Tuning an antibody Fv against an ACAD9/ACADV-like domain

The target was an ACAD9/ACADV-like C-terminal domain-containing protein from a Verrucomicrobiota bacterium: MPVQGDQLRGHARQLGHLIRRFNFAVNRALITYREPILDMQLVQERIANAAMDLFASTCVLSRLDGEIQFARRNGDAAAPDHSAANLFLRQSFRRIRGFLAGLTNNDDKSVLATADSCLVEPHS

The starting Fv, with its heavy chain (HC) and light chain (LC) each numbered sequentially: VH: EVQLVESGGGLVQPGGSLRLSCAASGFTSNFYSSHWVRQAPGKGLEWVASIISFIGLTSYADSVKGRFTISADTSKNTAYLQMNSLRAEDTAVYYCARSVFSRSSRDFFYFYFDYWGQGTLVTVSS VL: DIQMTQSPSSLSASVGDRVTITCRASQSIGNALAWYQQKPGKAPKLLIYSASTLQSGVPSRFSGSRSGTDFTLTISSLQPEDFATYYCQQAGLLSTFGQGTKVEIK

Every structure here was a computed model, and every binding outcome was predicted from those models rather than measured.

Round 1 tried LC Q27->Y in CDR-L1, which gave a better predicted binder. The glutamine had hydrogen-bonded to target E35, whereas the tyrosine lay against both E35 and P36. Aromatic rings sit well on proline, and that broader contact probably outweighed the lost hydrogen bond and some losses elsewhere. This variant became the working design.

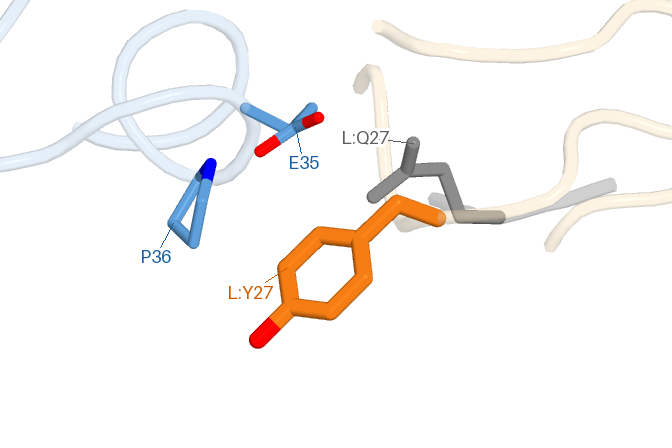
LC Q27->Y beside target E35 and P36, with the old side chain in gray, the new one in orange and the target residues in blue. Each close-up shows one of several predicted models, with close polar atoms joined by dashes; the text goes by what most predictions agree on, which may be fewer bonds.

In round 2, HC I55->E + HC G56->Q ranked far worse and was discarded. In CDR-H2, I55 had nestled among target I19, F22 and L54, with its backbone hydrogen-bonded to target N23, which G56 only grazed. The variant could not be placed reliably on the target, so its contacts were unknown. A charge in that hydrophobic patch was a plausible problem, as was the loss of a flexible glycine.

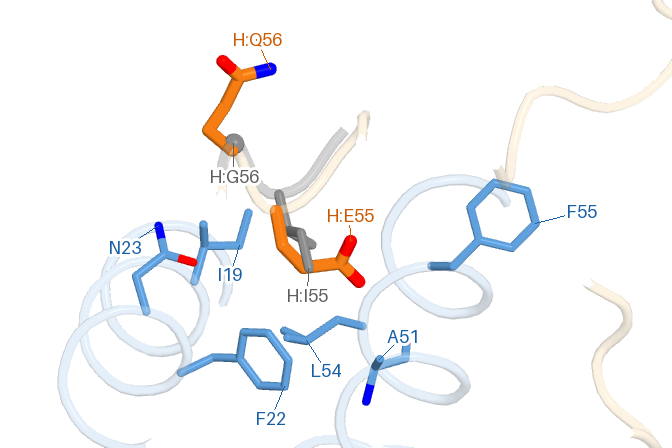
HC I55->E + HC G56->Q, shown with target I19, F22, N23 and L54.

Round 3, HC F108->S + LC G92->F, outperformed the working design in silico. The serine in CDR-H3 gave up most of the old ring's contact with target A48 and A51, but neighboring HC F109 took over both. In CDR-L3, where glycine had merely brushed target L38, the new phenylalanine reached I37, L38 and Q44. HC Y110 also moved its hydrogen bond from the target's L38 backbone to Q44. The pair seemed to cover new surface at little cost, and both substitutions were kept.

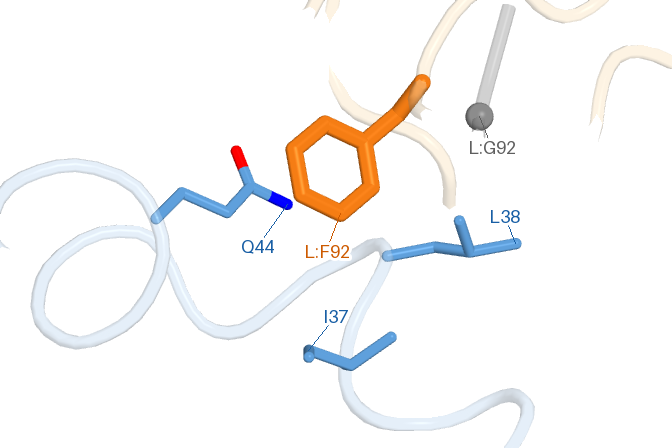
LC G92->F next to target I37, L38 and Q44.

HC G56->L + HC L57->F, in round 4, made a much poorer predicted binder. L56 only skimmed target I19 and N23. F57 kept the old contacts with target N23 and V26, adding F22 and a backbone hydrogen bond to N23. These contacts did not explain the drop, though the loop may have needed a backbone shape that glycine adopts easily. The working design stayed as it was.

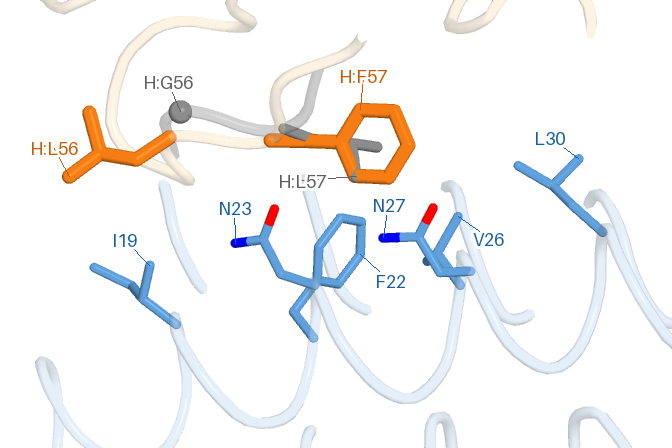
HC G56->L + HC L57->F near target I19, F22, N23 and V26.

Round 5 brought HC F31->P + HC Y110->A, which was predicted to impair binding. In CDR-H1, F31 had spanned target A51 and F55, while proline reached only F55. Alanine could not make the tyrosine's hydrogen bond to target Q44 and had no lasting contact of its own. Either loss could have been responsible, and neither substitution was kept.

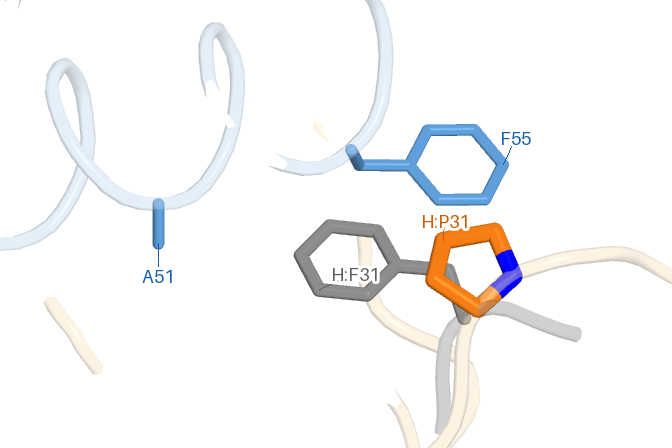
HC F31->P beside target A51 and F55.

In round 6, HC F109->G ranked worse and was set aside. The ring had rested against target F22, I47, A48 and A51, but glycine made only faint contact with Q44 and A48. The binder also shifted, losing the hydrogen bonds from HC Y110 to target Q44 and from LC S28 to target D39. Small alanines leave room on a helix for a large side chain, and filling it probably helped hold the Fv in position.

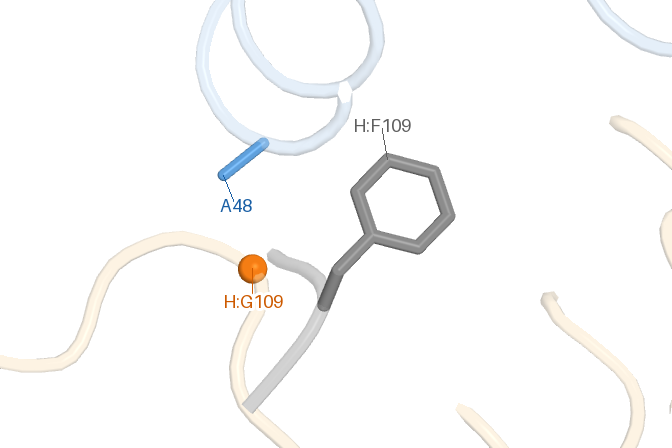
HC F109->G near target A48, with the old binder overlaid on the new pose.

Round 7 combined HC I55->L + LC I29->Q and was predicted to improve binding. In the working design, I55 had been touching target F22 and A51. Leucine, which branches farther from the backbone, met I19, F22 and L54 and retained the backbone hydrogen bond to N23. LC Q29 lay against target L38 as isoleucine had, while adjacent LC G30 gained a backbone-to-backbone hydrogen bond with L38. The benefit could have come from either site, and both substitutions were carried forward.

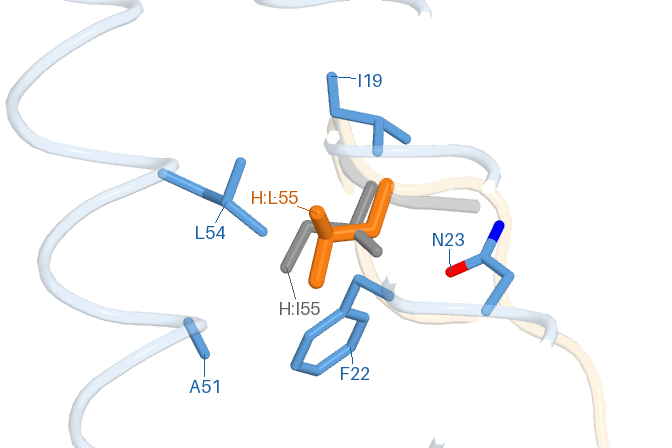
HC I55->L among target I19, F22, N23, A51 and L54.

With HC F31->V + HC G56->A, round 8 underperformed badly in silico and was dropped. Valine kept contact with target F55 but not A51, and alanine, like glycine, hardly reached target N23. HC L57 also lost target V26, and LC G30 lost its hydrogen bond. The smaller side chain at HC 31 may have hurt, or even a methyl group may have been too much at HC 56.

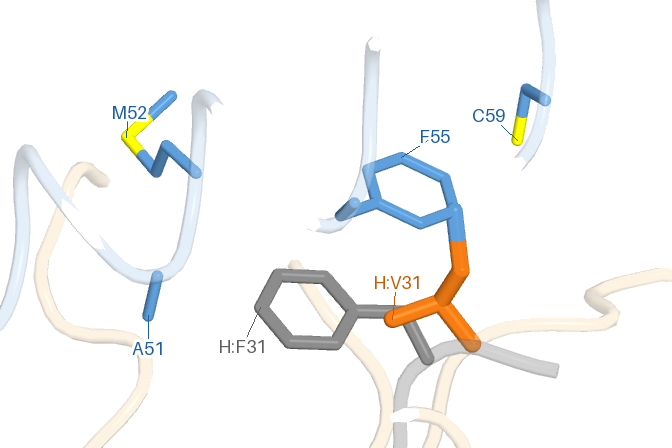
HC F31->V with target A51, M52, F55 and C59.

Round 9, LC F92->I + LC L94->Y, gave a poorer predicted binder. Isoleucine held on to target L38 and Q44 but missed I37, and the tyrosine exchanged a glancing contact with target L30 for a fuller one with L38. Meanwhile LC Q29 lost target L38, and the hydrogen bonds from LC G30 and HC Y110 disappeared. The new contacts apparently did not repay that disruption, and the pair was rejected.

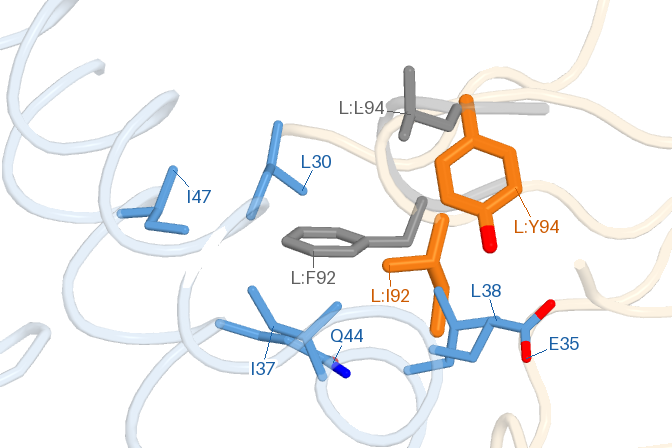
LC F92->I + LC L94->Y around target L30, I37, L38 and Q44.

Round 10 tested LC F92->N, which ranked far worse and was not kept. Asparagine still touched target L38 and formed a hydrogen bond to Q44, but the I37 contact vanished, as did the bond from HC Y110 to Q44. Because this substitution stood alone, it showed that F92 mattered in the models. A small polar group seemed a poor replacement for a broad hydrophobic ring.

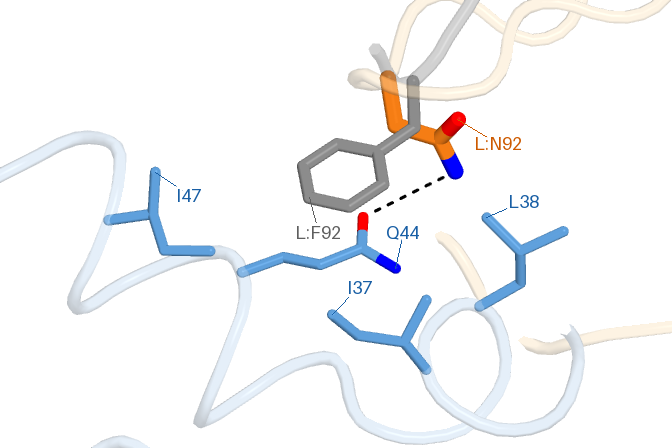
LC F92->N beside target I37, L38, Q44 and I47.

In round 11, HC F54->W + LC Y27->Q was predicted to impair binding severely. Tryptophan met target L54 and F55, just as phenylalanine had. The restored glutamine regained its hydrogen bond to target E35 but gave up P36. Undoing round 1 probably accounted for some of the fall, leaving the effect of the larger ring uncertain. Both substitutions were discarded.

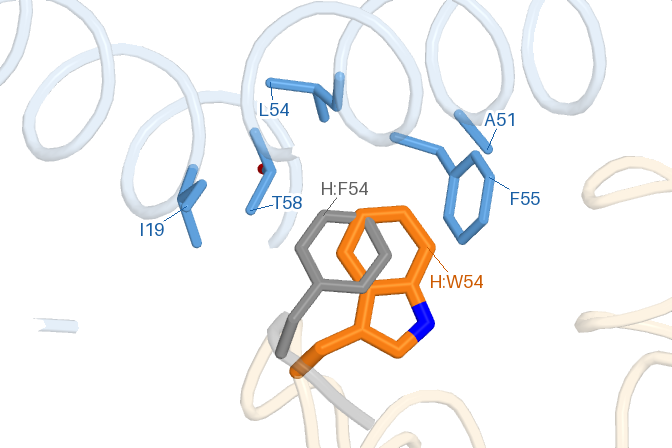
HC F54->W near target L54, F55 and T58.

HC S105->V, in round 12, produced a much poorer predicted binder and was also dropped. This CDR-H3 serine had no consistent contact with the target. Valine reached target M52, while HC F31 lost target A51. So modest an exchange did not explain so large a decline, although a beta-branched residue might have disturbed the loop's shape.

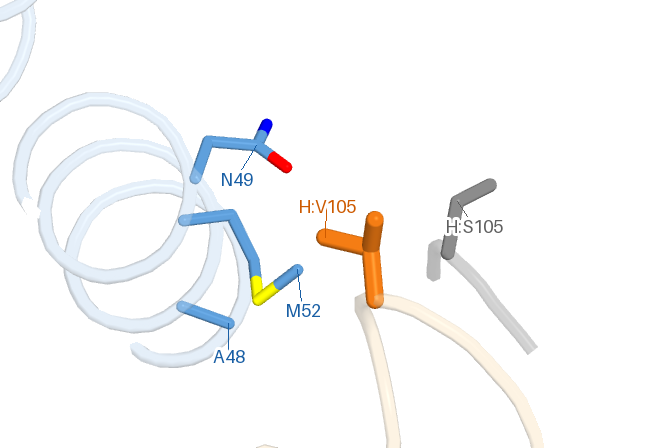
HC S105->V with target A48, N49 and M52.

Round 13 tried HC N30->I + HC F31->W, which ranked far worse. Isoleucine turned a marginal contact with target F55 into a close one, and tryptophan covered target A51 and F55 as phenylalanine had. The contacts offered no clear reason for the result, and the working design was unchanged.

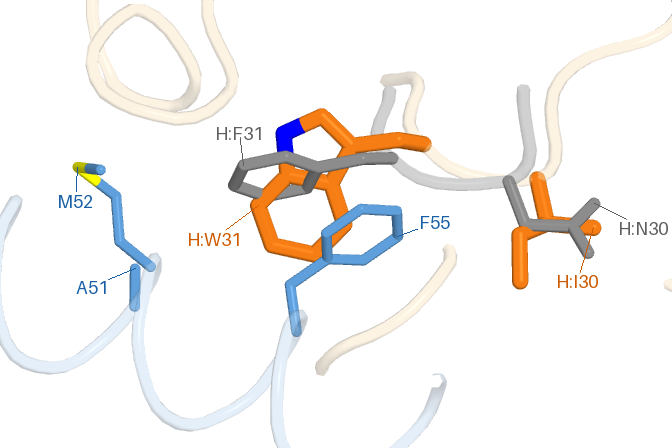
HC N30->I + HC F31->W beside target A51, M52 and F55.

In round 14, HC L57->W outperformed the working design in silico and was adopted. Tryptophan preserved leucine's contacts with target N23 and V26, extended along the helix to L30, and hydrogen-bonded to N27. Its large ring and NH donor appeared to suit this mix of hydrophobic residues and asparagines. Since an aromatic residue was welcome here, HC G56->L became the likelier cause of the drop in round 4.

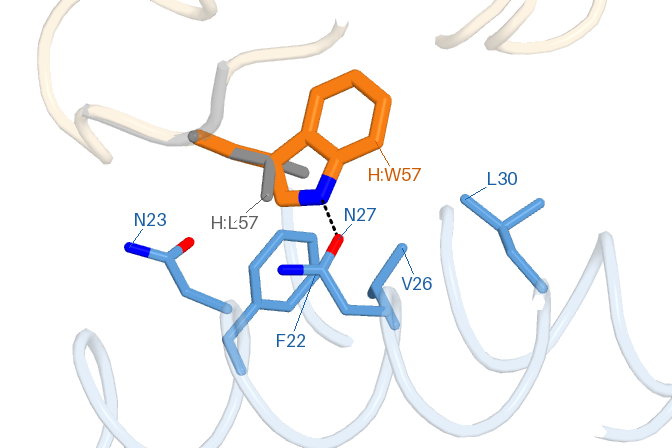
HC L57->W alongside target N23, V26, N27 and L30.

Round 15, HC L55->I + LC F92->G, gave a far poorer predicted binder and was rejected. Isoleucine kept target F22 but traded I19 and L54 for A51. Glycine lost target I37 and Q44 and scarcely reached L38, and the hydrogen bond from LC G30 went too. Round 10 suggested that losing the ring was costly, though the share of each reversal could not be separated.

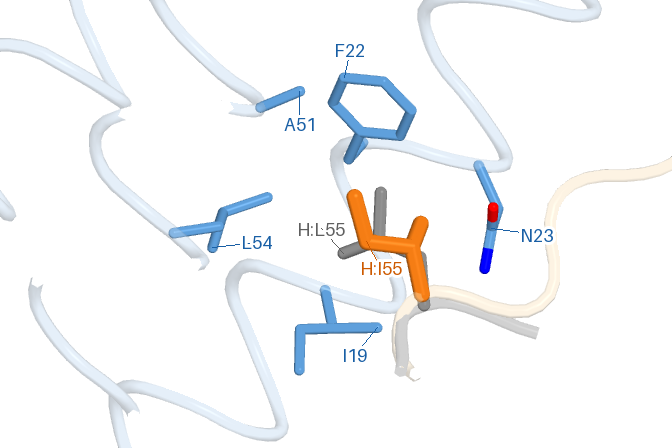
HC L55->I among target I19, F22, N23, A51 and L54.

The best design overall came from round 14 and carried HC I55->L + HC L57->W + HC F108->S + LC Q27->Y + LC I29->Q + LC G92->F. It ranked far better than the starting Fv, and its interface was modeled with confidence.

Its sequence: VH: EVQLVESGGGLVQPGGSLRLSCAASGFTSNFYSSHWVRQAPGKGLEWVASIISFLGWTSYADSVKGRFTISADTSKNTAYLQMNSLRAEDTAVYYCARSVFSRSSRDSFYFYFDYWGQGTLVTVSS VL: DIQMTQSPSSLSASVGDRVTITCRASYSQGNALAWYQQKPGKAPKLLIYSASTLQSGVPSRFSGSRSGTDFTLTISSLQPEDFATYYCQQAFLLSTFGQGTKVEIK

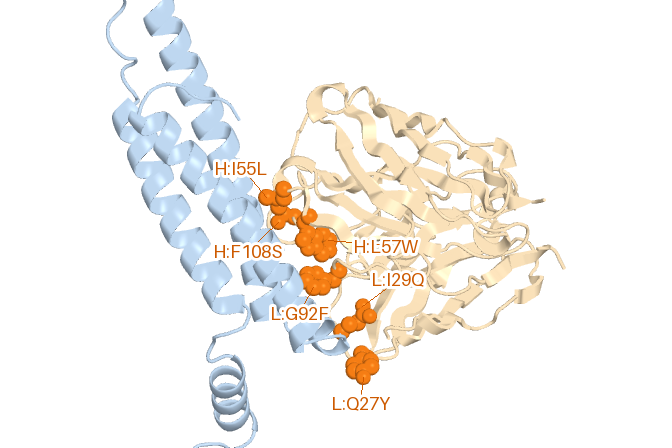
The whole final complex, with the target in pale blue, the binder in pale orange and the side chains that differ from the start as orange spheres.

Against this target, the predictions favored aromatic side chains at specific places along its helices. Single substitutions gave the clearest support: tyrosine at LC 27 against target E35 and P36, phenylalanine at LC 92 over target I37, L38 and Q44, phenylalanine at HC 109 over target I47, A48 and A51, and tryptophan at HC 57 along target N23 to L30.

Paired substitutions gave more tentative support to leucine at HC 55 among target I19, F22 and L54, and to phenylalanines at HC 31 and HC 54 around target F55. The favored design also had a small serine at HC 108, glutamine at LC 29, and hydrogen bonds from HC Y110 to target Q44 and from LC G30 to the backbone of target L38.

The predictions argued against replacing the key rings with smaller or polar residues, even when a hydrogen bond came in return. They also favored leaving HC S105 alone, and probably HC G56, since every variant lacking that glycine ranked far worse, albeit always with a second substitution. Extra bulk was no general remedy: tryptophan helped at HC 57, where it reached new surface and a polar partner, while the variants with tryptophan at HC 31 or HC 54, where it reached nothing new, ranked far worse.